How can a small protein grip a surface where a nonpolar patch lies among charged side chains? The target, NADPH azoreductase from Bacillota, poses this problem at a mostly helical site, with alanines and a tyrosine flanked by lysines, glutamate and arginine.

Target sequence: MSILFINGSPNKNGNTVRLTKKFLKDQEFKTLNLVDYKIYSYGQNFEDDQLDEVIEQMKKADTIVIGSPLYWHSMSGAIRNILDRFYGYVDESLLQGKDMYFVFQGYAPTKEQLAAGEYTMSRFAKLYGMNYKGMITE

Starting minibinder, 89 residues: GKEELKRLGHTEEEIGDLEFIEGMIQHVRNDIAFDRRELEAALASDEDNGKKIASIREDIEEAKEFLAWLIDNRDEFVQEAKEKAAARN

Here is the predicted structure of the unmutated complex.
């Protein structure tokens, strides 16, 4: 079973990463730090866009763990951008059957902010054929 | 708007939290409306859509449950905020 951690935090050693490592314990996983990738906004068309590289890594994994800090009451812009760029671009069967977890944490979040993040990510998972397994927070 | 809530003794945090919940309620209502349109289209199609139809119906039920939870939380939040504002005045 292969695990891909998609890190939506700019901090490669921050709380999102720490919580993900705690959740995964001794399991081996690959990390994709979105901060290292050029993924332009929906509607932008630049030759150096790297979304396809991210998609190819997602296709190789059995389990996808998407991690985000809570910024401005919601998921990070990096994760939001992935969701926006999938719209109308990624076939709904592409990730069929994979398991997805959401790691979501921040300073003093409300239960509604956490639940809204989970609602959005669970719909994303299901739209692209993944089994949403739950949210990890602290 | 915000100035009226402040005049009534609500904090900036209370106002912001209420605005978030109400925004999320509207967002989920929009999702349900979208899902219902998708369901209608799938039902009208000549294609064998049984799995797609079942999936959309499940999405609608989950969204309705979340919406009900948000509304309950909004009502509870408003009641608590009123009590806190009255205690401060």
């Amino acid at each position: 079973m292969s695990i891909l951690f998609i890190n939506g935090s700019p901090n490669k050693n921050g709380n999102t990463v720490r919580l993900t490592k705690k959740f995964l314990k001794d399991q081996e996983f690959k990390t994709l730090n979105l901060v290292d990738y050029k993924i332009y906004s929906y509607g932008q068309n630049f030759e150096d866009d790297q979304l396809d590289e991210v998609i190819e890594q997602m296709k190789k994994a059995d389990t996808i763990v998407i991690g985000s800090p809570l910024y401005w009451h919601s998921m990070s812009g990096a994760i939001r951008n992935i969701l926006d760029r999938f719209y109308g671009y990624v076939d709904e069967s592409l990730l069929q059957g994979k398991d997805m977890y959401f790691v979501f944490q921040g300073y003093a979040p409300t239960k509604e902010q956490l639940a809204a993040g989970e609602y959005t990510m669970s719909r994303f998972a299901k739209l692209y054929g993944m089994n949403y397994k739950g949210m990890i927070t602290e | 708007g915000k100035e009226e809530l402040k005049r009534l003794g609500h904090t900036e945090e209370e106002i912001g939290d209420l605005e978030f919940i109400e925004g999320m309620i509207q967002h989920v209502r929009n999702d349900i409306a979208f899902d219902r349109r998708e369901l209608e289209a799938a039902l009208a199609s000549d294609e064998d859509n049984g799995k797609k139809i079942a999936s959309i119906r499940e999405d609608i039920e989950e969204a309705k449950e979340f919406l009900a939870w948000l509304i309950d939380n909004r009502d509870e939040f408003v009641q608590e905020a009123k009590e806190k504002a009255a205690a401060r005045n």

All structures here, and all verdicts on whether binding rises, falls or holds, are computed rather than measured. Each mutant is made from and compared with the reference, the best design so far. The binder faces the target with its second and third helices.

## Positions 24, 31 and 66

Binder M24 and F66 both lie against target Y119, while binder D31 hydrogen-bonds to it and forms a salt bridge with target R123. What do M24W, D31R and F66W do together?

This mutant is predicted to bind far worse, and it cannot be placed reliably on the target. Arginine probably repels R123 and the tryptophans may crowd Y119, but the effects cannot be separated.

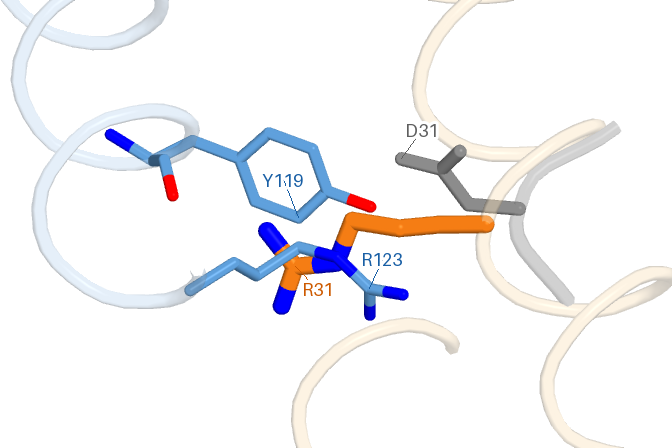
D31R overlaid on the earlier pose near target Y119 and R123, with the old side chain gray, the new orange and the target's residues blue. In every panel, a dashed line is a polar contact in that particular model; the discussion ignores those that don't recur across predictions.

## Positions 20, 66 and 73

Binder F20 nestles among target H73, E112, Q113 and A116. On helix 3, F66 covers target A115 and Y119, and N73 hydrogen-bonds to target E112. How do F20W, F66E and N73L fare?

They rank far lower, with no dependable binding geometry. Plausible causes include crowding at 20, a charge on nonpolar surface at 66 and a lost hydrogen bond at 73.

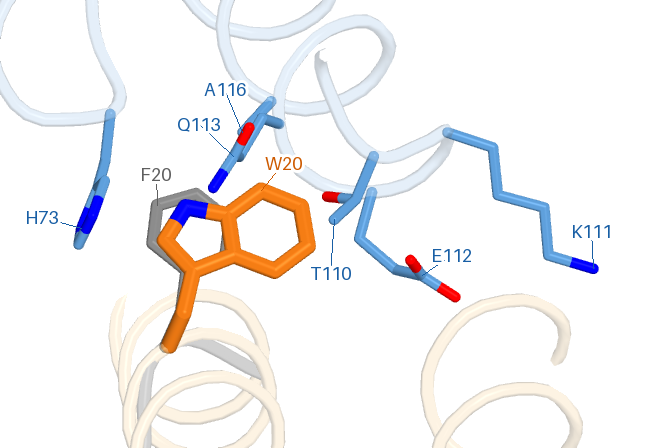
F20W overlaid on the earlier pose, near target H73, E112, Q113 and A116.

## Position 62

Binder E62, on helix 3, forms a salt bridge with target K126. What happens when E62D shortens it by one carbon?

Predicted binding is about the same, and the reference stays. D62 loses hold of the target, but binder E58 takes up a bridge to K126, which likely compensates.

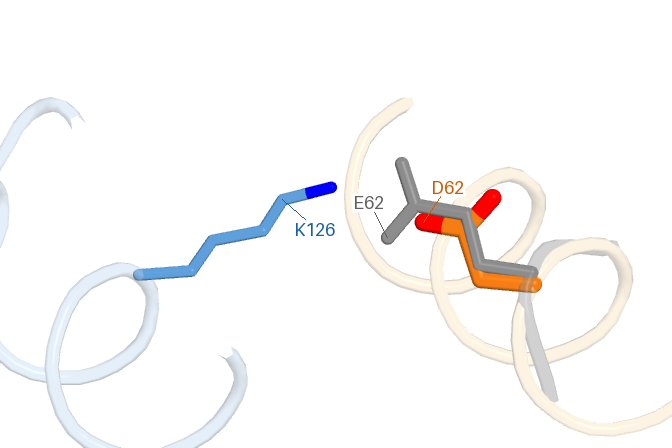
E62D beside target K126.

## Positions 27, 31 and 73

Binder H27 grazes target Y119, D31 engages target Y119 and R123, and N73 bonds to target E112. Where do H27F, D31W and N73Q leave the design?

It ranks far lower, and its placement is uncertain. Tryptophan cannot reproduce the aspartate's salt bridge, a reasonable suspect, although the other swaps may contribute.

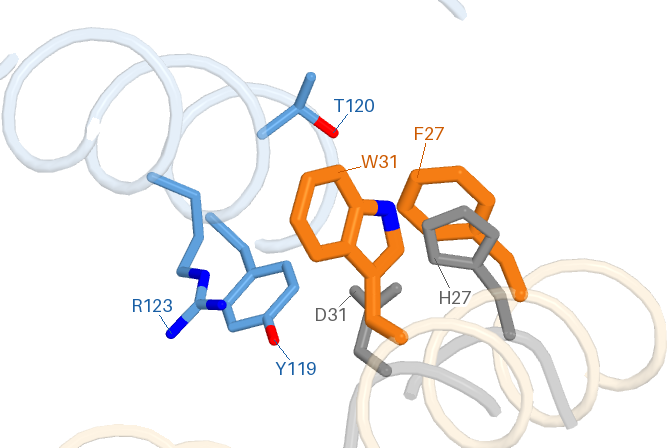
D31W and H27F with target Y119, T120 and R123.

## Positions 20, 21 and 69

Binder F20, I21 and W69 surround target E112, with W69 also reaching target K111 and A115. What follows from F20Q, I21K and W69Q?

The mutant is predicted to bind far worse, and no trustworthy complex emerges. Lysine could in principle pair with E112, but these polar replacements probably surrender too much nonpolar packing.

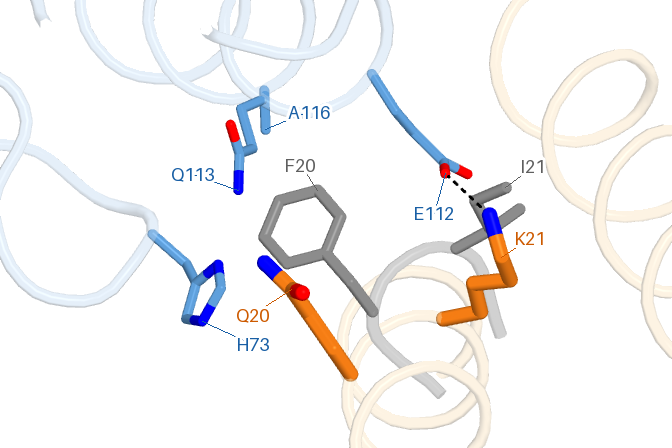
F20Q and I21K with target H73, E112, Q113 and A116.

## Position 17

Binder D17, on helix 2, only brushes target T110 and Q113. What does reversing its charge with D17R do?

This mutant ranks higher and becomes the reference. R17 rests against T110 and forms a salt bridge with target E112, while binder N73 gains a hydrogen bond to target K111. Pairing with E112 apparently outweighs bringing arginine near the positive K111.

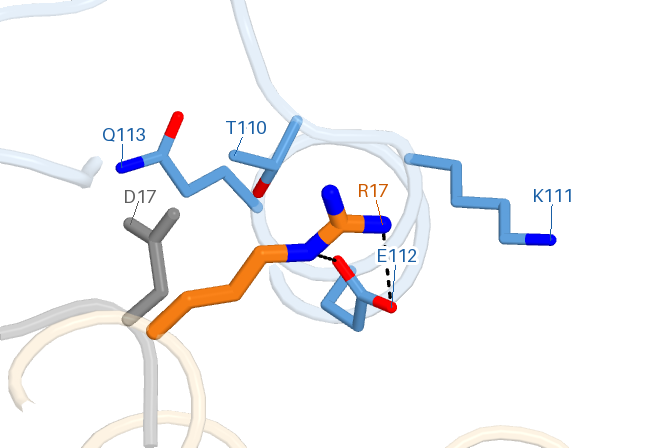
D17R with target T110, K111, E112 and Q113.

## Positions 17, 21 and 73

Binder R17, I21 and N73 now all contact target E112. How does the design respond to the smaller side chains of R17V, I21V and N73S?

It is predicted to bind worse. V17 still touches target T110, and V21 and S73 still meet E112, but the salt bridge disappears, along with the hydrogen bond to target K111 and binder F20's contact with E112. The missing bridge is a likely cost, though it is not isolated here.

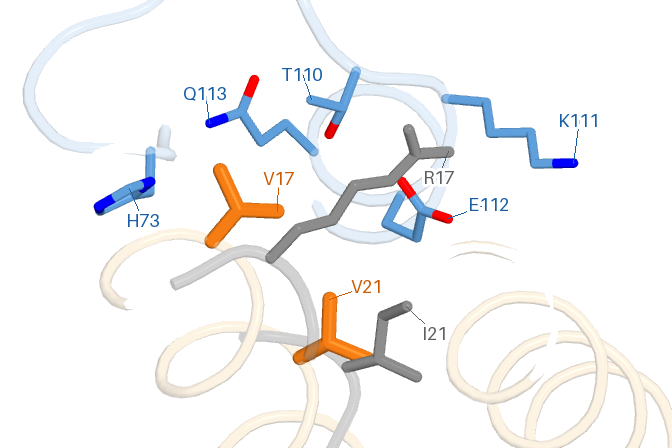
R17V and I21V near target T110, K111 and E112.

## Position 20

Binder F20 fits against target H73, E112, Q113 and A116. What comes of adding a hydroxyl through F20Y?

The mutant ranks lower. Y20 hydrogen-bonds to the backbone of H73 but no longer packs against that residue or A116. The new bond seemingly fails to repay the disturbed fit and the cost of taking a hydroxyl out of water.

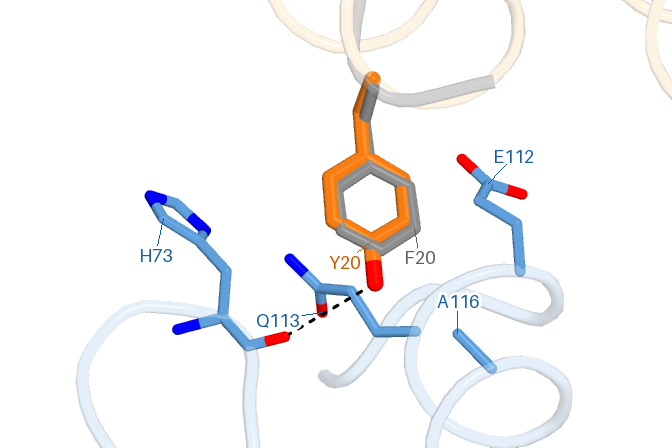
F20Y with target H73, E112, Q113 and A116.

## Position 24

In the reference, binder M24 on helix 2 leans on target A116. What if M24F puts a ring there?

The result is predicted to bind better and is carried forward as the reference. F24 touches both A116 and target Y119, although binder W69 loses contact with target E112. A rigid ring probably covers this patch more fully than flexible methionine.

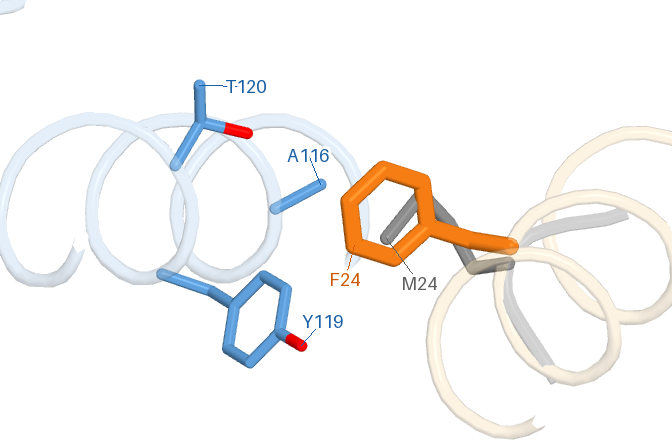
M24F with target A116, Y119 and T120.

## Position 73

Binder N73 hydrogen-bonds to both target K111 and E112. How does the negative charge of N73D suit these neighbors?

The ranking hardly moves, so the reference keeps N73. D73 forms a salt bridge with K111 but sits near the negative E112, and binder W69 slips off K111. The gain and losses may cancel.

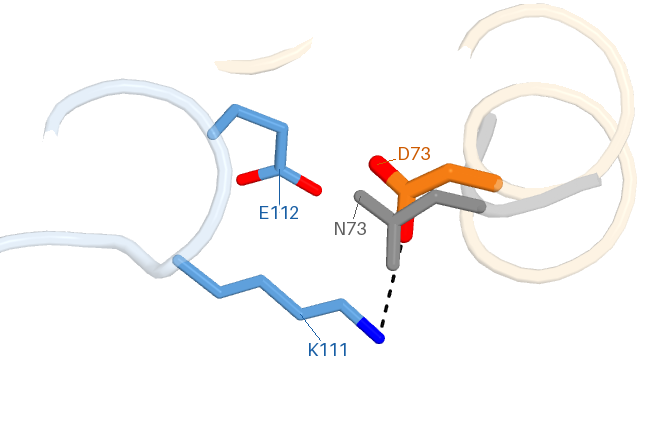
N73D with target K111 and E112.

## Arginine at position 69

Binder W69, on helix 3, lies across target K111 and A115. What is the effect of W69R?

Predicted binding is far worse. R69 finds no lasting partner, and binder N73 stops packing against target E112. The broad indole presumably covers alanine and the lysine's carbon chain in a way arginine cannot, and K111 may also repel the new charge.

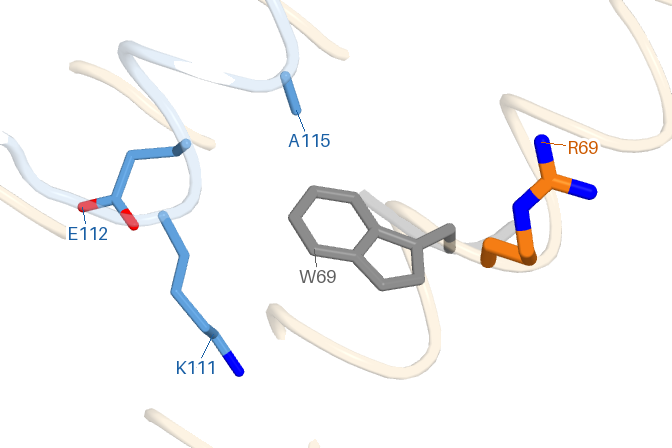
W69R with target K111, E112 and A115.

## Positions 28, 59 and 66

Binder V28 and F66 contact target Y119, and binder D59 pairs with target K126. What do V28T, D59Y and F66W bring?

This combination ranks far lower. T28 scarcely reaches Y119, Y59 trades the salt bridge for contact with target L127, and binder D31 loses its bridge to target R123. W66 still meets target A115 and Y119. The lost charge pairs and looser packing may explain the drop, but no single swap can be blamed.

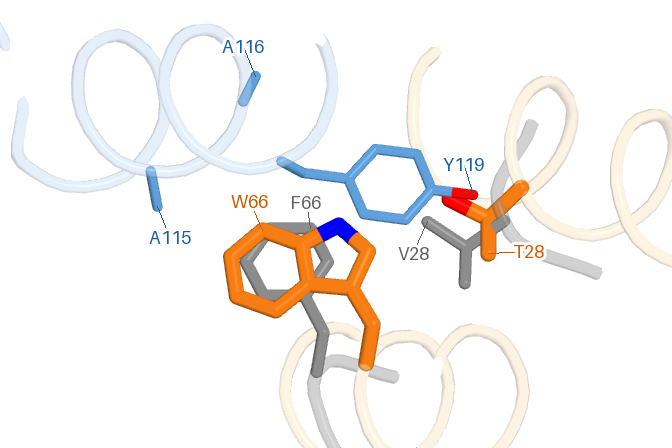
F66W and V28T with target A115, A116 and Y119.

## Positions 20, 66 and 73 again

Binder F20 and F66 cover target A116 and A115 respectively, while binder N73 links target K111 and E112. How do F20L, F66W and N73D compare with the reference?

The mutant is predicted to bind far worse and has no reliable modelled placement. Since N73D alone changes little, suspicion falls on replacing one or both phenylalanines, whose shapes may matter as much as their nonpolar character.

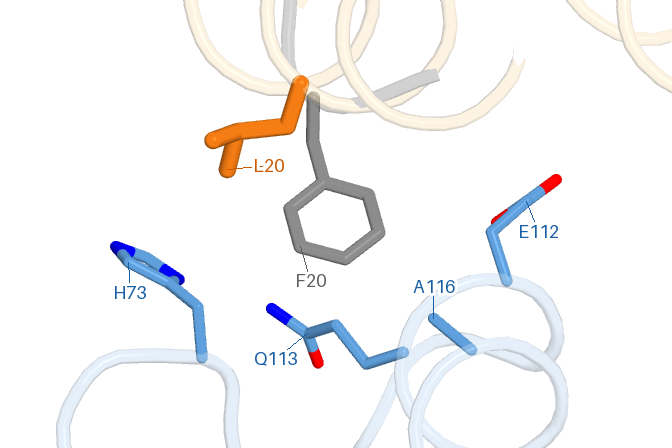
F20L overlaid on the earlier pose, with target H73, E112, Q113 and A116.

## Lysine at position 69

Binder W69 still rests on target K111 and A115. What does W69K make of this spot?

It ranks far lower. K69 makes no persistent contact, and binder N73 lets go of target E112, although binder E76 gains a salt bridge with K111. As with arginine, a flexible positive chain seems a poor substitute for the ring.

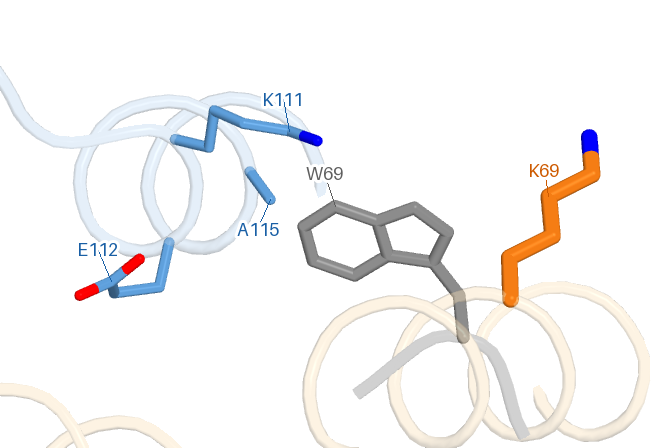
W69K with target K111, E112 and A115.

## Positions 62, 73 and 86

Along binder helix 3, E62 now only skims target K126, N73 bonds to target K111 and E112, and A86 has no regular target partner. What results from E62D, N73S and A86L?

The mutant is predicted to bind better, and all three swaps enter the reference. S73 keeps the hydrogen bond to E112, binder W69 regains contact with E112, and binder E76 pairs with K111. Neither D62 nor L86 holds the target. The smaller serine may let its neighbors settle, but it also appears in an earlier mutant that ranks lower, so the credit remains unassigned.

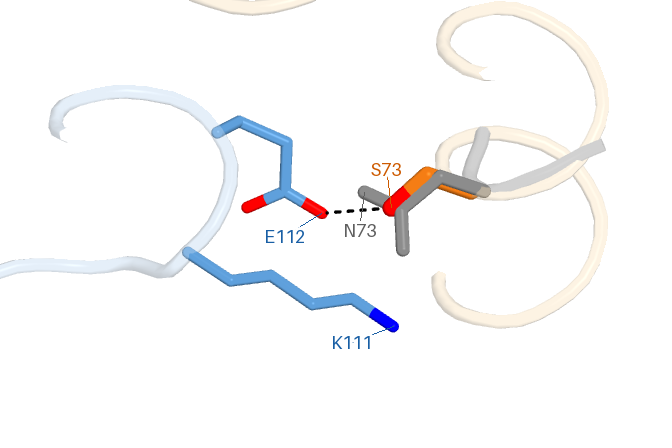
N73S with target K111 and E112.

## Positions 16, 17 and 88

Binder R17 touches target T110 and pairs with target E112, whereas binder G16 and R88 lack stable contact with the target. How do G16A, R17N and R88K turn out?

They rank lower and are not kept. N17 hydrogen-bonds to T110, A16 grazes target H73 and K88 stays unengaged, while binder F20 loses contact with E112. As with valine at 17, losing the salt bridge is a likely cause.

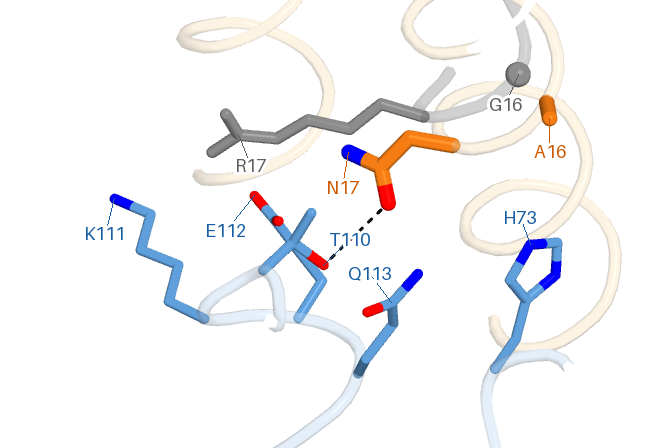
R17N and G16A near target H73, T110 and E112.

## What the target asks of a binder

The best design carries D17R, M24F, E62D, N73S and A86L. It is predicted to bind far better than the start, with a confidently modelled interface.

Final sequence: GKEELKRLGHTEEEIGRLEFIEGFIQHVRNDIAFDRRELEAALASDEDNGKKIASIREDIEDAKEFLAWLIDSRDEFVQEAKEKALARN

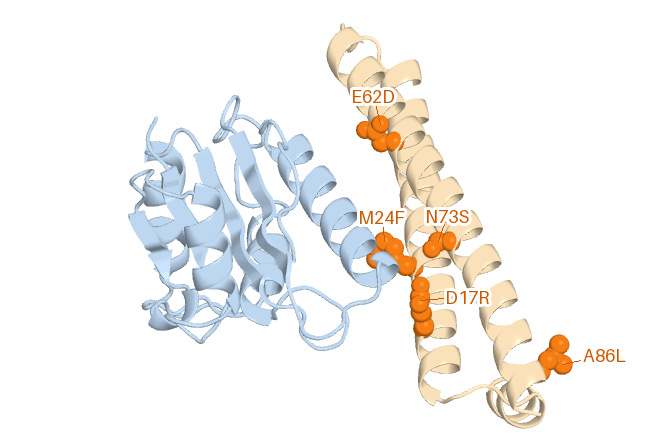
The final complex, with the target pale blue, the binder pale orange and side chains that differ from the start as orange spheres.

The predictions favor an aromatic center: phenylalanines at binder positions 20, 24 and 66 and tryptophan at 69, covering target A115, A116 and Y119, with nonpolar I21 and V28 alongside on the binder.

Around that center they favor complementary charges. Binder R17 pairs with target E112, D31 and D35 with target R123, E58 and D59 with target K126, and E76 with target K111. Several of these pairs are seen in the model but never tested singly. Binder position 73 accommodates a small polar side chain, and 62 tolerates either acid.

The predictions argue against a hydroxyl on the ring at 20 or a positive chain at 69. Less directly, because the evidence comes from combined swaps, they also disfavor removing the arginine at 17, giving up the acids at 31 and 59, or putting tryptophan or a charge at 66.